# Reading an Interface One Candidate at a Time: A Minibinder Against a Peptidoglycan Domain Protein

The target is a peptidoglycan domain protein from a Prevotellaceae bacterium; the sequence used may be one domain of it.

Target: MTDINPFLRHLLRFEAGVADRNLSTDKLFQKAQVKGFANDPDDRGGATMIGVTLAAFTAWRKQHGRPAPTVKELKALSYEEWRDIVEKDFWKRCKADELKSQSVAMMLADFTFHSGAHGIKALQRVLAVKVDGIMGAQTLSSANATPPATLFAALKAERLRFLQLIVKNNPRQKKFIKGWITRVEALSFTG

The binder is a 63-residue minibinder.

Starting binder: SALPRIAEEAFVVLKLLSREDLESLSPSDFEALVRNIFVRLFGGAVDDGDSERYFREFLDALR

Here is the predicted structure of the unmutated complex.
Amino acid sequence: MTDINPFLRHLLRFEAGVADRNLSTDKLFQKAQVKGFANDPDDRGGATMIGVTLAAFTAWRKQHGRPAPTVKELKALSYEEWRDIVEKDFWKRCKADELKSQSVAMMLADFTFHSGAHGIKALQRVLAVKVDGIMGAQTLSSANATPPATLFAALKAERLRFLQLIVKNNPRQKKFIKGWITRVEALSFTG
Amino acid sequence: SALPRIAEEAFVVLKLLSREDLESLSPSDFEALVRNIFVRLFGGAVDDGDSERYFREFLDALR
């Protein structure tokens, strides 16, 4: 059974720059929250708290029958709200909880978190199934039927190729590639 | 023939992975990875005798 907790900690490291193996994930989030807010007008998603956009928080609030949040409320996003949004919109949307391999689940979920639908599409290319960006039953069954170490390596290679293509197509983004590769390389195959 | 170009592209993909990534794979998992990359570059089929022979020669050359 895959576990979301290592993924949450991975996100806190790479979205907010915090890692401390002696802190529980909720306490690590509280530390990250102090510096995890970003509102760069040149950045596509707009205001974010540790990778959760105001738009994602708005959708989550609507699903829970609550009014649209303010930017102030996004800054004060609770660990439970952040975890719930990450779990529902990324971990479960990727069906990472149904994958046999924790390492593959981590790579897929992080790729999707960082690069959107390109994550699932890359998996589908690796599996040679329909490339529609939707983690459906056929994609899941094919992923779980593939040897995990092979699938992890193939998906990692496809993610790295995707990052190289971004820079090739927009050389101004070359300044980001080192950080992107570091994030990918932090995920290793362990099972 | 397209085989030398496919081999060059497969090598480029493999070089994206670190030596540690590749060395952590069992021999059978490494072969499965190389076959996965090769089949995708062939357009989905490496199942005739000539393609299988070329794949095995490519795999041996990676050693």
């Amino acid at each position: 059974m895959t576990d979301i907790n290592p993924f949450l900690r991975h996100l806190l490291r790479f979205e907010a720059g915090v890692a401390d193996r002696n802190l529980s994930t909720d306490k690590l989030f509280q530390k990250a929250q102090v510096k995890g807010f970003a509102n760069d007008p040149d950045d596509r998603g707009g205001a974010t708290m540790i990778g959760v956009t105001l738009a994602a928080f708005t959708a989550w609030r609507k699903q829970h029958g609550r009014p649209a949040p303010t930017v102030k409320e996004l800054k004060a996003l609770s660990y439970e709200e952040w975890r719930d949004i990450v779990e529902k919109d990324f971990w479960k949307r990727c069906k990472a909880d149904e994958l046999k391999s924790q390492s593959v689940a981590m790579m897929l979920a992080d790729f999707t978190f960082h690069s959107g639908a390109h994550g699932i599409k890359a998996l589908q290319r690796v599996l040679a199934v329909k490339v529609d960006g939707i983690m459906g039953a056929q994609t899941l069954s094919s992923a779980n039927a593939t040897p995990p170490a092979t699938l992890f390596a193939a998906l990692k290679a496809e993610r790295l190729r995707f990052l190289q293509l971004i820079v090739k197509n927009n050389p101004r983004q070359k300044k980001f590639i080192k950080g992107w590769i570091t994030r990918v390389e932090a995920l290793s195959f362990t099972g | 023939s397209a085989l030398p170009r496919i081999a060059e592209e497969a090598f480029v993909v493999l070089k994206l992975l670190s030596r540690e990534d590749l060395e952590s794979l069992s021999p059978s998992d490494f072969e499965a990875l190389v076959r996965n990359i090769f089949v995708r570059l062939f357009g989905g089929a490496v199942d005739d005798g000539d393609s299988e022979r070329y794949f095995r020669e490519f795999l041996d050359a990676l050693r």

Structures and binding effects alike are computed, not measured, and any of them could be wrong.

The target's site is mostly helical. One stretch runs from R125 to L127 into the loop residue A128. Another begins at the loop residues T146 and P147 and continues through A149, T150, A153, A154, K156, A157, E158, L160, R161 and Q164. E185 and F189 lie at the edge. The surface thus mixes small alanines with charged side chains.

The binder meets it with three segments. On helix 1 and the loop after it, L16 lies against the target's L160 and R161, while L17 covers A153, K156 and A157. On helix 2, D21 forms a salt bridge with K156, though it also sits near the like-charged E185; L25, in the next loop, touches A149. On helix 3, D29 bonds to T150 through its backbone, A32 touches T150, L33 meets A153 and A154, the N36 side chain hydrogen-bonds to the backbone of V126, and R40 pairs with E158.

Each candidate below alters the template, the best design so far.

## Candidate 1: V39R

V39 sits on binder helix 3, near the target's R125–A128 stretch, but makes no steady contact with it. The change replaces a short apolar side chain with a long, charged one.

Predicted affinity increases, and R39 enters the template. Its side chain now hydrogen-bonds to the backbone of the target's V126. The likely reason is that arginine offers both reach and hydrogen-bonding groups, which valine lacks.

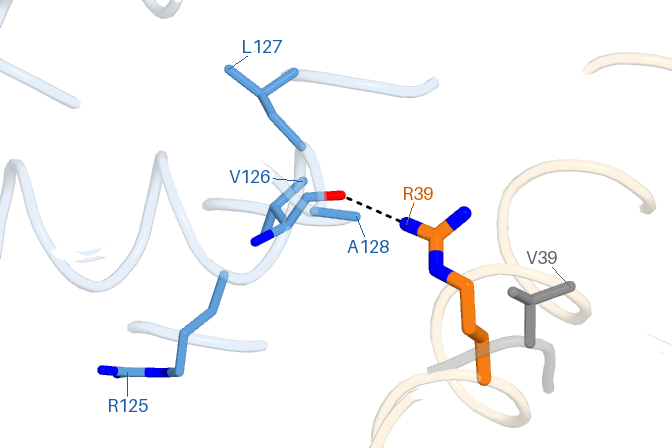
V39R on the binder, with the old side chain gray, the new one orange, and target residues R125, V126, L127 and A128 blue. These views use one predicted model apiece and draw its polar contacts as dashes; the text goes by what most predictions agree on, which may be fewer bonds.

## Candidate 2: S24R, D29E, I37V

In the template, S24 and I37 make no steady target contact. D29, on helix 3, hydrogen-bonds to the target's T150 through both backbone and side chain. D29E keeps the charge but lengthens the side chain.

Predicted affinity falls sharply, so the template stays as it was. The model settles on no reliable placement for this candidate, leaving no new contacts to interpret. Which change matters, or whether only the combination does, remains open.

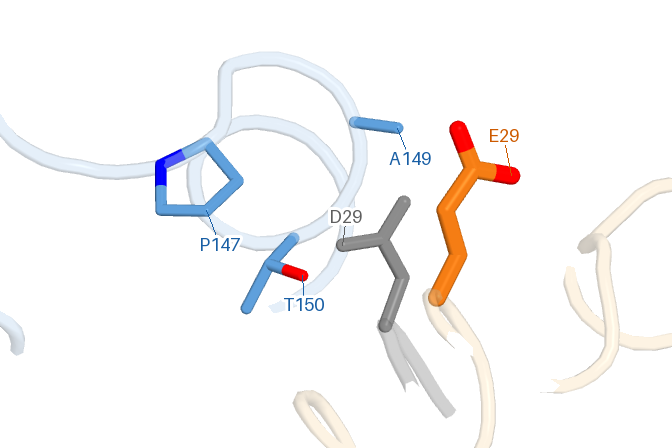
D29E laid onto the earlier design's pose, near target residues P147, A149 and T150.

## Candidate 3: L17Q, D21S, D29E

D29E appears again, now beside two changes nearer helix 2. L17 covers the target's A153, K156 and A157, and D21 holds the salt bridge with K156. Glutamine would make the first position polar; serine would remove the charge at the second.

Once more, predicted affinity drops steeply and the template is kept. No dependable pose emerges. Losing both an apolar contact and a charge pair may explain the result, but the three changes cannot be separated.

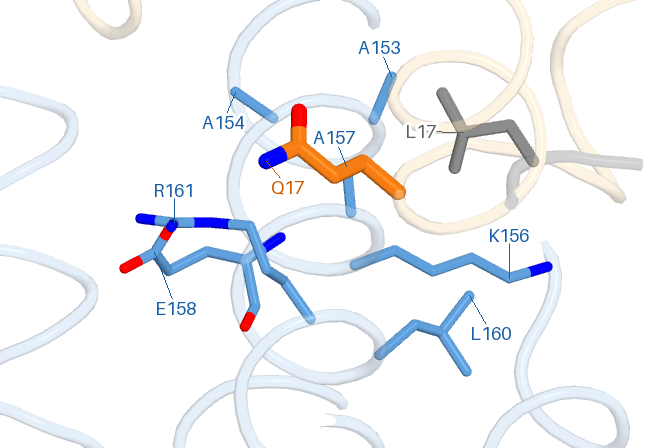
L17Q laid onto the earlier design's pose, near target residues A153, K156, A157 and R161.

## Candidate 4: D29E, A32Q, N36I

All three positions lie on helix 3. D29 makes its two hydrogen bonds to T150, A32 touches T150, and the N36 side chain bonds to the backbone of V126. The changes lengthen an acid, enlarge a small residue, and exchange a polar side chain for an apolar one.

Predicted affinity increases greatly, and all three changes join the template. E29 keeps only its backbone bond to T150. Q32 reaches P147 as well as T150, and I36 rests against V126 and A154. R40 loses its contact with V126 and comes near the like-charged R125. Wider contact from Q32 and I36 probably outweighs the lost hydrogen bonds, though the shares are unknown. D29E, at least, is compatible with a strong prediction in this setting.

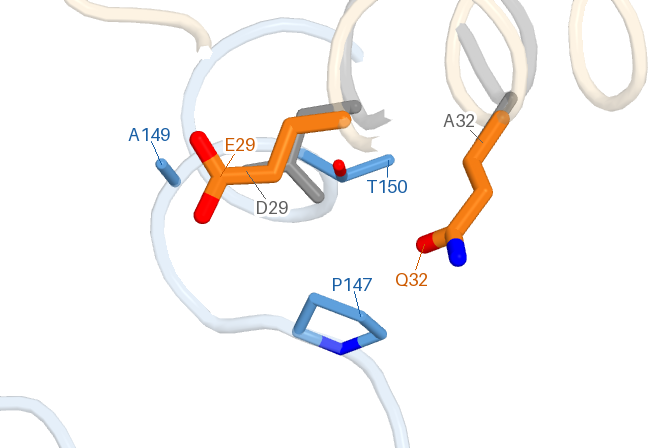
D29E and A32Q, near target residues P147, A149 and T150.

## Candidate 5: D21Y, Q32N, R39N

D21 pairs with the target's K156, Q32 touches P147 and T150, and R39 bonds to the backbone of V126 while touching A128. Tyrosine replaces a charge with an aromatic ring; the two asparagines shorten their side chains.

The prediction is far weaker binding, and the template does not change. The pose is unreliable. Loss of the negative charge facing K156 and of reach at the other two positions is a plausible, but shared, explanation.

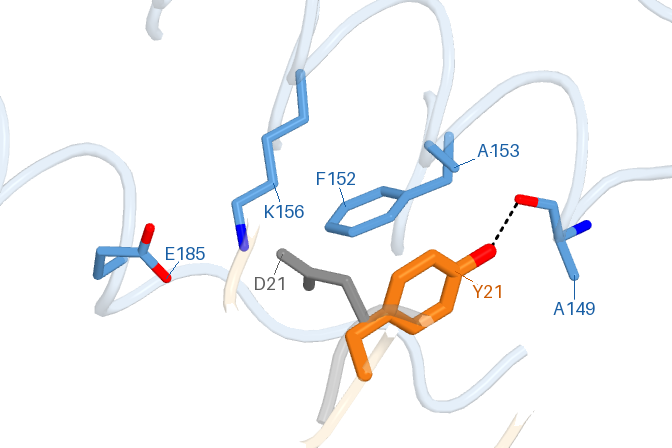
D21Y, near target residues A149, F152, A153, K156 and E185.

## Candidate 6: L17M, R39I, R40K

L17 keeps its contacts with A153, K156 and A157. R39 holds the V126 backbone, and R40 pairs with E158 while lying against R125 and near R161. Here methionine stays apolar, lysine stays positive, and isoleucine gives up arginine's hydrogen-bonding ability.

Predicted affinity decreases sharply; the template survives intact. Without a trustworthy pose, the contacts cannot assign blame. Losing the R39 hydrogen bond may contribute, since isoleucine's side chain cannot make one.

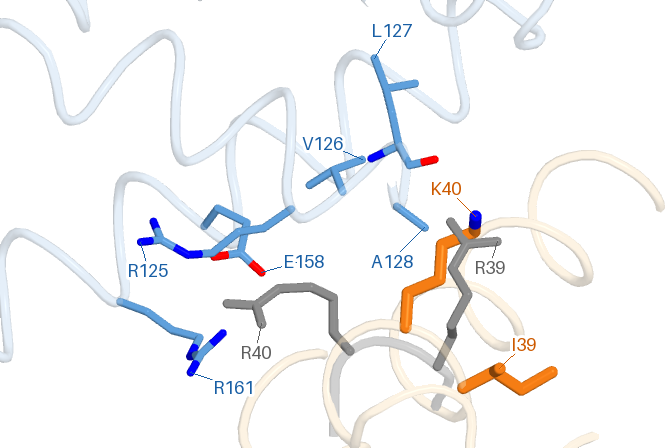
R39I and R40K laid onto the earlier design's pose, near target residues R125, V126, A128, E158 and R161.

## Candidate 7: L16E, S18Y, L33M

L16 lies against the target's L160 and R161, and L33 against A153 and A154. S18, in the loop, only grazes K156 and E185. The candidate introduces a negative charge, a large aromatic ring and a more flexible apolar chain.

A large loss of predicted affinity follows, and none of the changes is retained. No pose can be relied on. Placing a charged group where leucine met L160 is a likely cost, but the other two changes may matter too.

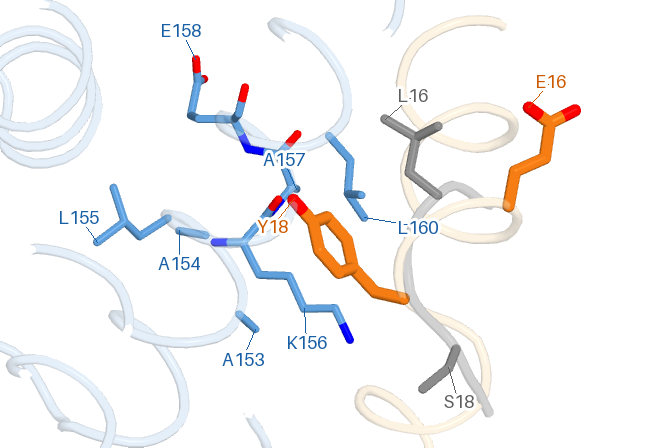
L16E and S18Y laid onto the earlier design's pose, near target residues K156, A157, E158 and L160.

## Candidate 8: V13M

V13, on helix 1, touches the target's R161. Methionine is longer and still apolar, and this time it is the only change.

Predicted affinity is essentially unchanged, so the template keeps V13. M13 adds A157 to its contact with R161, and R40 gains contact with E158, but I36 no longer touches A154. These small gains and losses may roughly cancel.

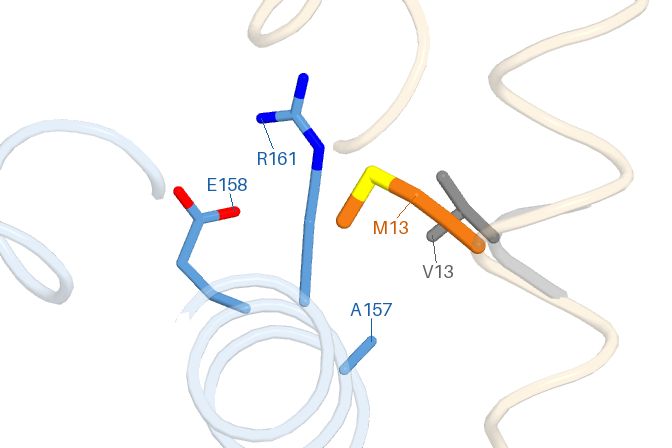
V13M, near target residues A157, E158 and R161.

## Candidate 9: L16A, L25N, I36V

L16 touches L160 and R161, L25 touches A149, and I36 touches V126 and A154. Two changes trim apolar side chains, while L25N makes its position polar.

Predicted affinity falls a long way, and the template is left alone. The model gives no firm placement. Less apolar surface at three contact points is a reasonable joint explanation, but not one that ranks them.

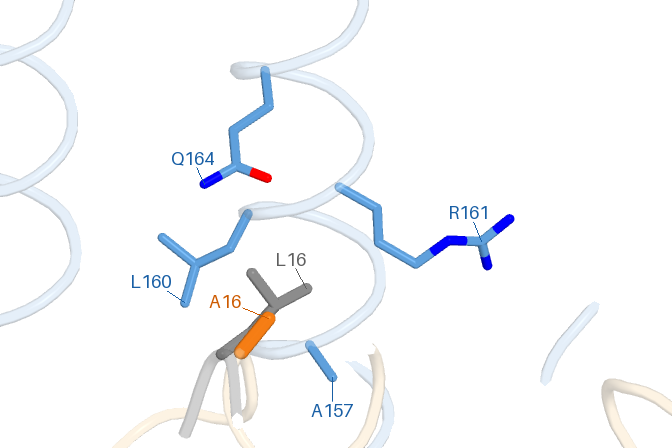
L16A laid onto the earlier design's pose, near target residues A157, L160, R161 and Q164.

## Candidate 10: V13M, S24R, F42A

V13M returns with two partners. V13 touches R161; S24, on helix 2, and F42, on helix 3, have no steady target contact.

Predicted affinity increases, and all three changes enter the template. M13 now meets A157, E158 and R161, and the R24 side chain hydrogen-bonds to the backbone of F189. A42 still touches nothing, and I36 again loses A154. Because V13M alone made no real difference, the new R24 bond is a likely contributor, but S24R and F42A were not tested apart.

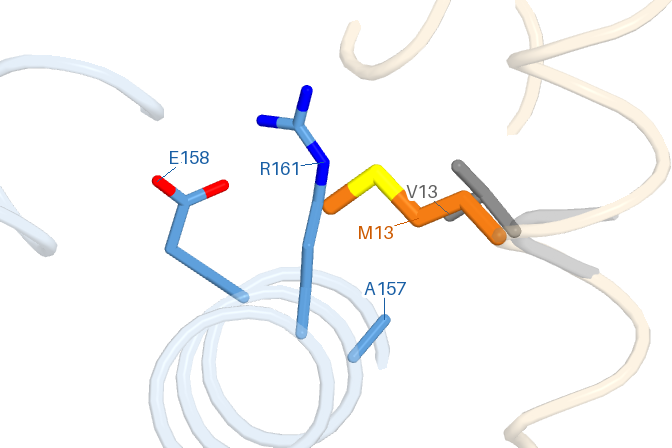
V13M, near target residues A157, E158 and R161.

## Candidate 11: K15A, L22F, A45V

None of these residues, on helix 1, helix 2 and a loop, has a steady target contact.

Predicted affinity barely moves, and the template stands. The replacements make no contact either, though R24 now touches the F189 side of the site. Distance from the target probably explains the small effect.

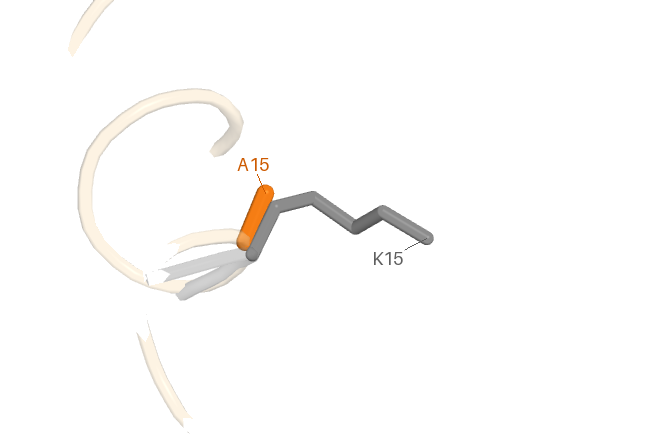
K15A on binder helix 1, with no target residue close enough to be drawn.

## Candidate 12: L33Y

L33, on helix 3, lies against the target's A153 and A154. Tyrosine, tested alone here, brings a larger aromatic ring and a hydroxyl group.

Predicted affinity decreases, and L33 remains in the template. Y33 still meets both alanines, and L25 even gains A153, so the contact list does not explain the loss. Tyrosine's extra bulk may fit less comfortably here.

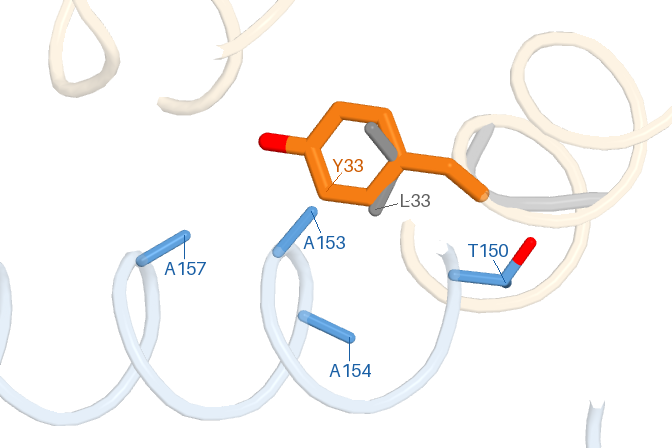
L33Y, near target residues T150, A153, A154 and A157.

## Candidate 13: G44D, R56Q, A61S

G44 is in a loop, and R56 and A61 are on helix 4. All three lack steady target contact.

The prediction holds nearly level, giving no cause to alter the template. No new contacts form, which fits positions remote from the interface.

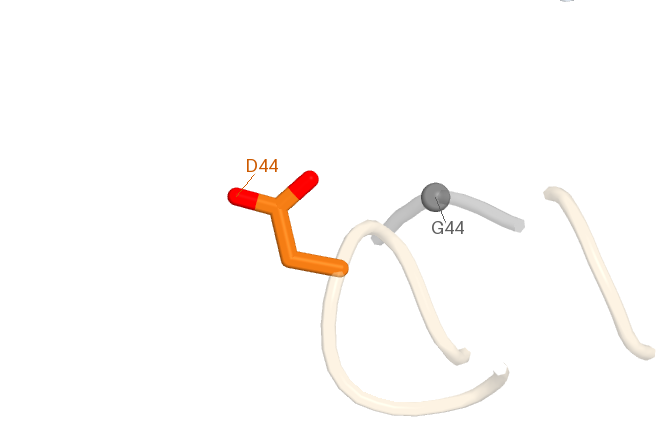
G44D in a binder loop, with no target residue close enough to be drawn.

## Candidate 14: S28D, L41I, G44D

G44D recurs, joined by two changes on helix 3. S28 and G44 do not touch the target, and L41 only brushes R161.

There is little change in predicted affinity, and the template is retained. I41 brushes R161 much as leucine did. I36 regains A154 without a clear benefit, suggesting that this contact alone counts for little.

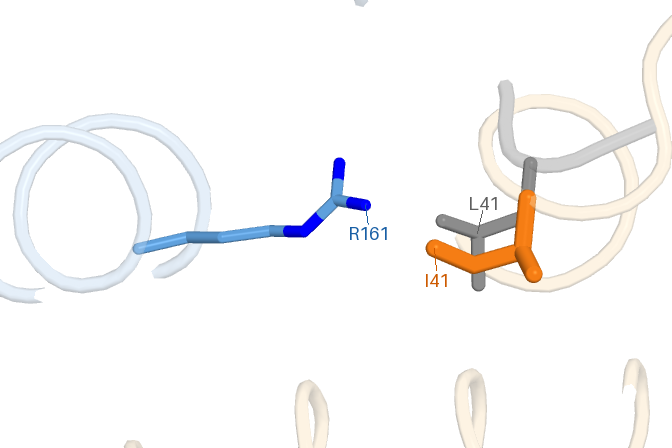
L41I, near target residue R161.

## Candidate 15: L17R, D21T, L25Q

L17 covers A153, K156 and A157, D21 pairs with K156, and L25 touches A149. The changes bring in a positive charge, remove a negative one, and make an apolar position polar.

Predicted affinity plunges, and the template is unaltered. No reliable pose results. Arginine near K156 would set like charges together just as D21's balancing charge disappears, a likely but unisolated cause.

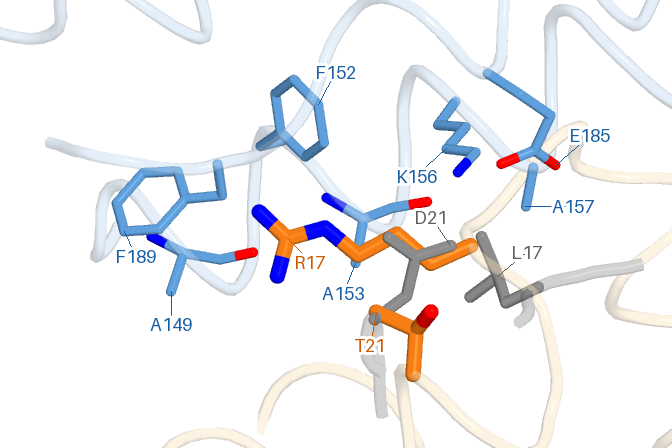
L17R and D21T laid onto the earlier design's pose, near target residues A149, A153, K156, A157 and E185.

## Candidate 16: L41M

L41 skims the target's R161. Methionine, the only change, is similarly apolar but more flexible.

Predicted affinity stays about the same, so L41 is kept. M41 makes fuller contact with R161, yet that extra touch appears to add little.

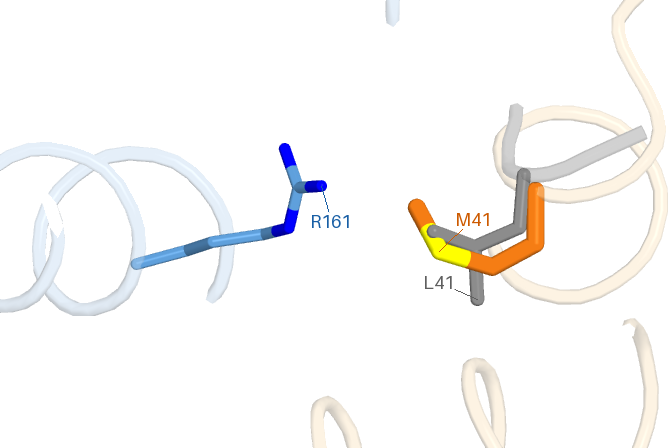
L41M, near target residue R161.

## The Final Design

The best design is candidate 10, which carries V13M, S24R, D29E, A32Q, N36I, V39R and F42A relative to the start. Its predicted affinity is far higher than the starting binder's, and its modelled interface is confident.

Final binder: SALPRIAEEAFVMLKLLSREDLERLSPSEFEQLVRIIFRRLAGGAVDDGDSERYFREFLDALR

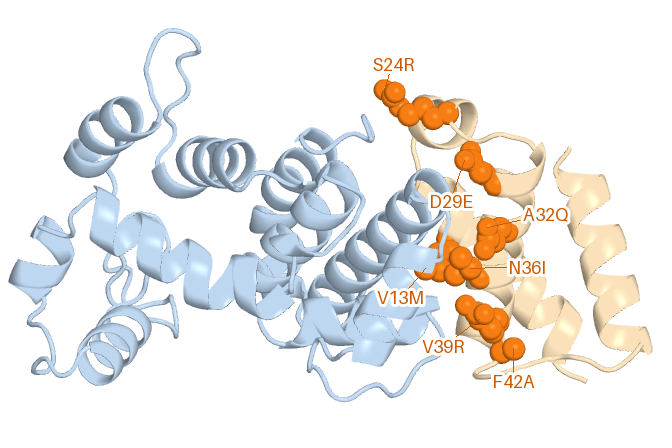
The whole final complex, with the target pale blue, the binder pale orange, and side chains that differ from the start shown as orange spheres.

## What This Target Wants from a Binder

The predictions favor an apolar core on the binder. L16 faces L160 and R161, L17 faces A153, K156 and A157, L25 faces A149, and L33 faces A153 and A154. Polar or charged replacements at 16, 17 and 25 appear only in candidates that fared badly, always with other changes. At 33 the evidence is cleaner: tyrosine alone is predicted to weaken binding.

Around that core, they favor matched polar groups. An acid at 21 suits K156, and every candidate that removed it did poorly, though never in isolation. Arginine at 39 has the clearest support, since it improved the prediction by itself by reaching the V126 backbone. R24 probably helps through the F189 backbone, and R40 has a fitting partner in E158.

On helix 3, the combination of E29, Q32 and I36 is favored, with the credit shared. Methionine at 13 is acceptable, but alone it brings no clear gain.

The changes to avoid are those that put polar groups into the leucine contacts, a positive charge beside K156, or a shorter or apolar side chain at 39, with the caution that most were tested in groups. Changes at positions away from the target, such as 44, 56 and 61, are predicted to matter little.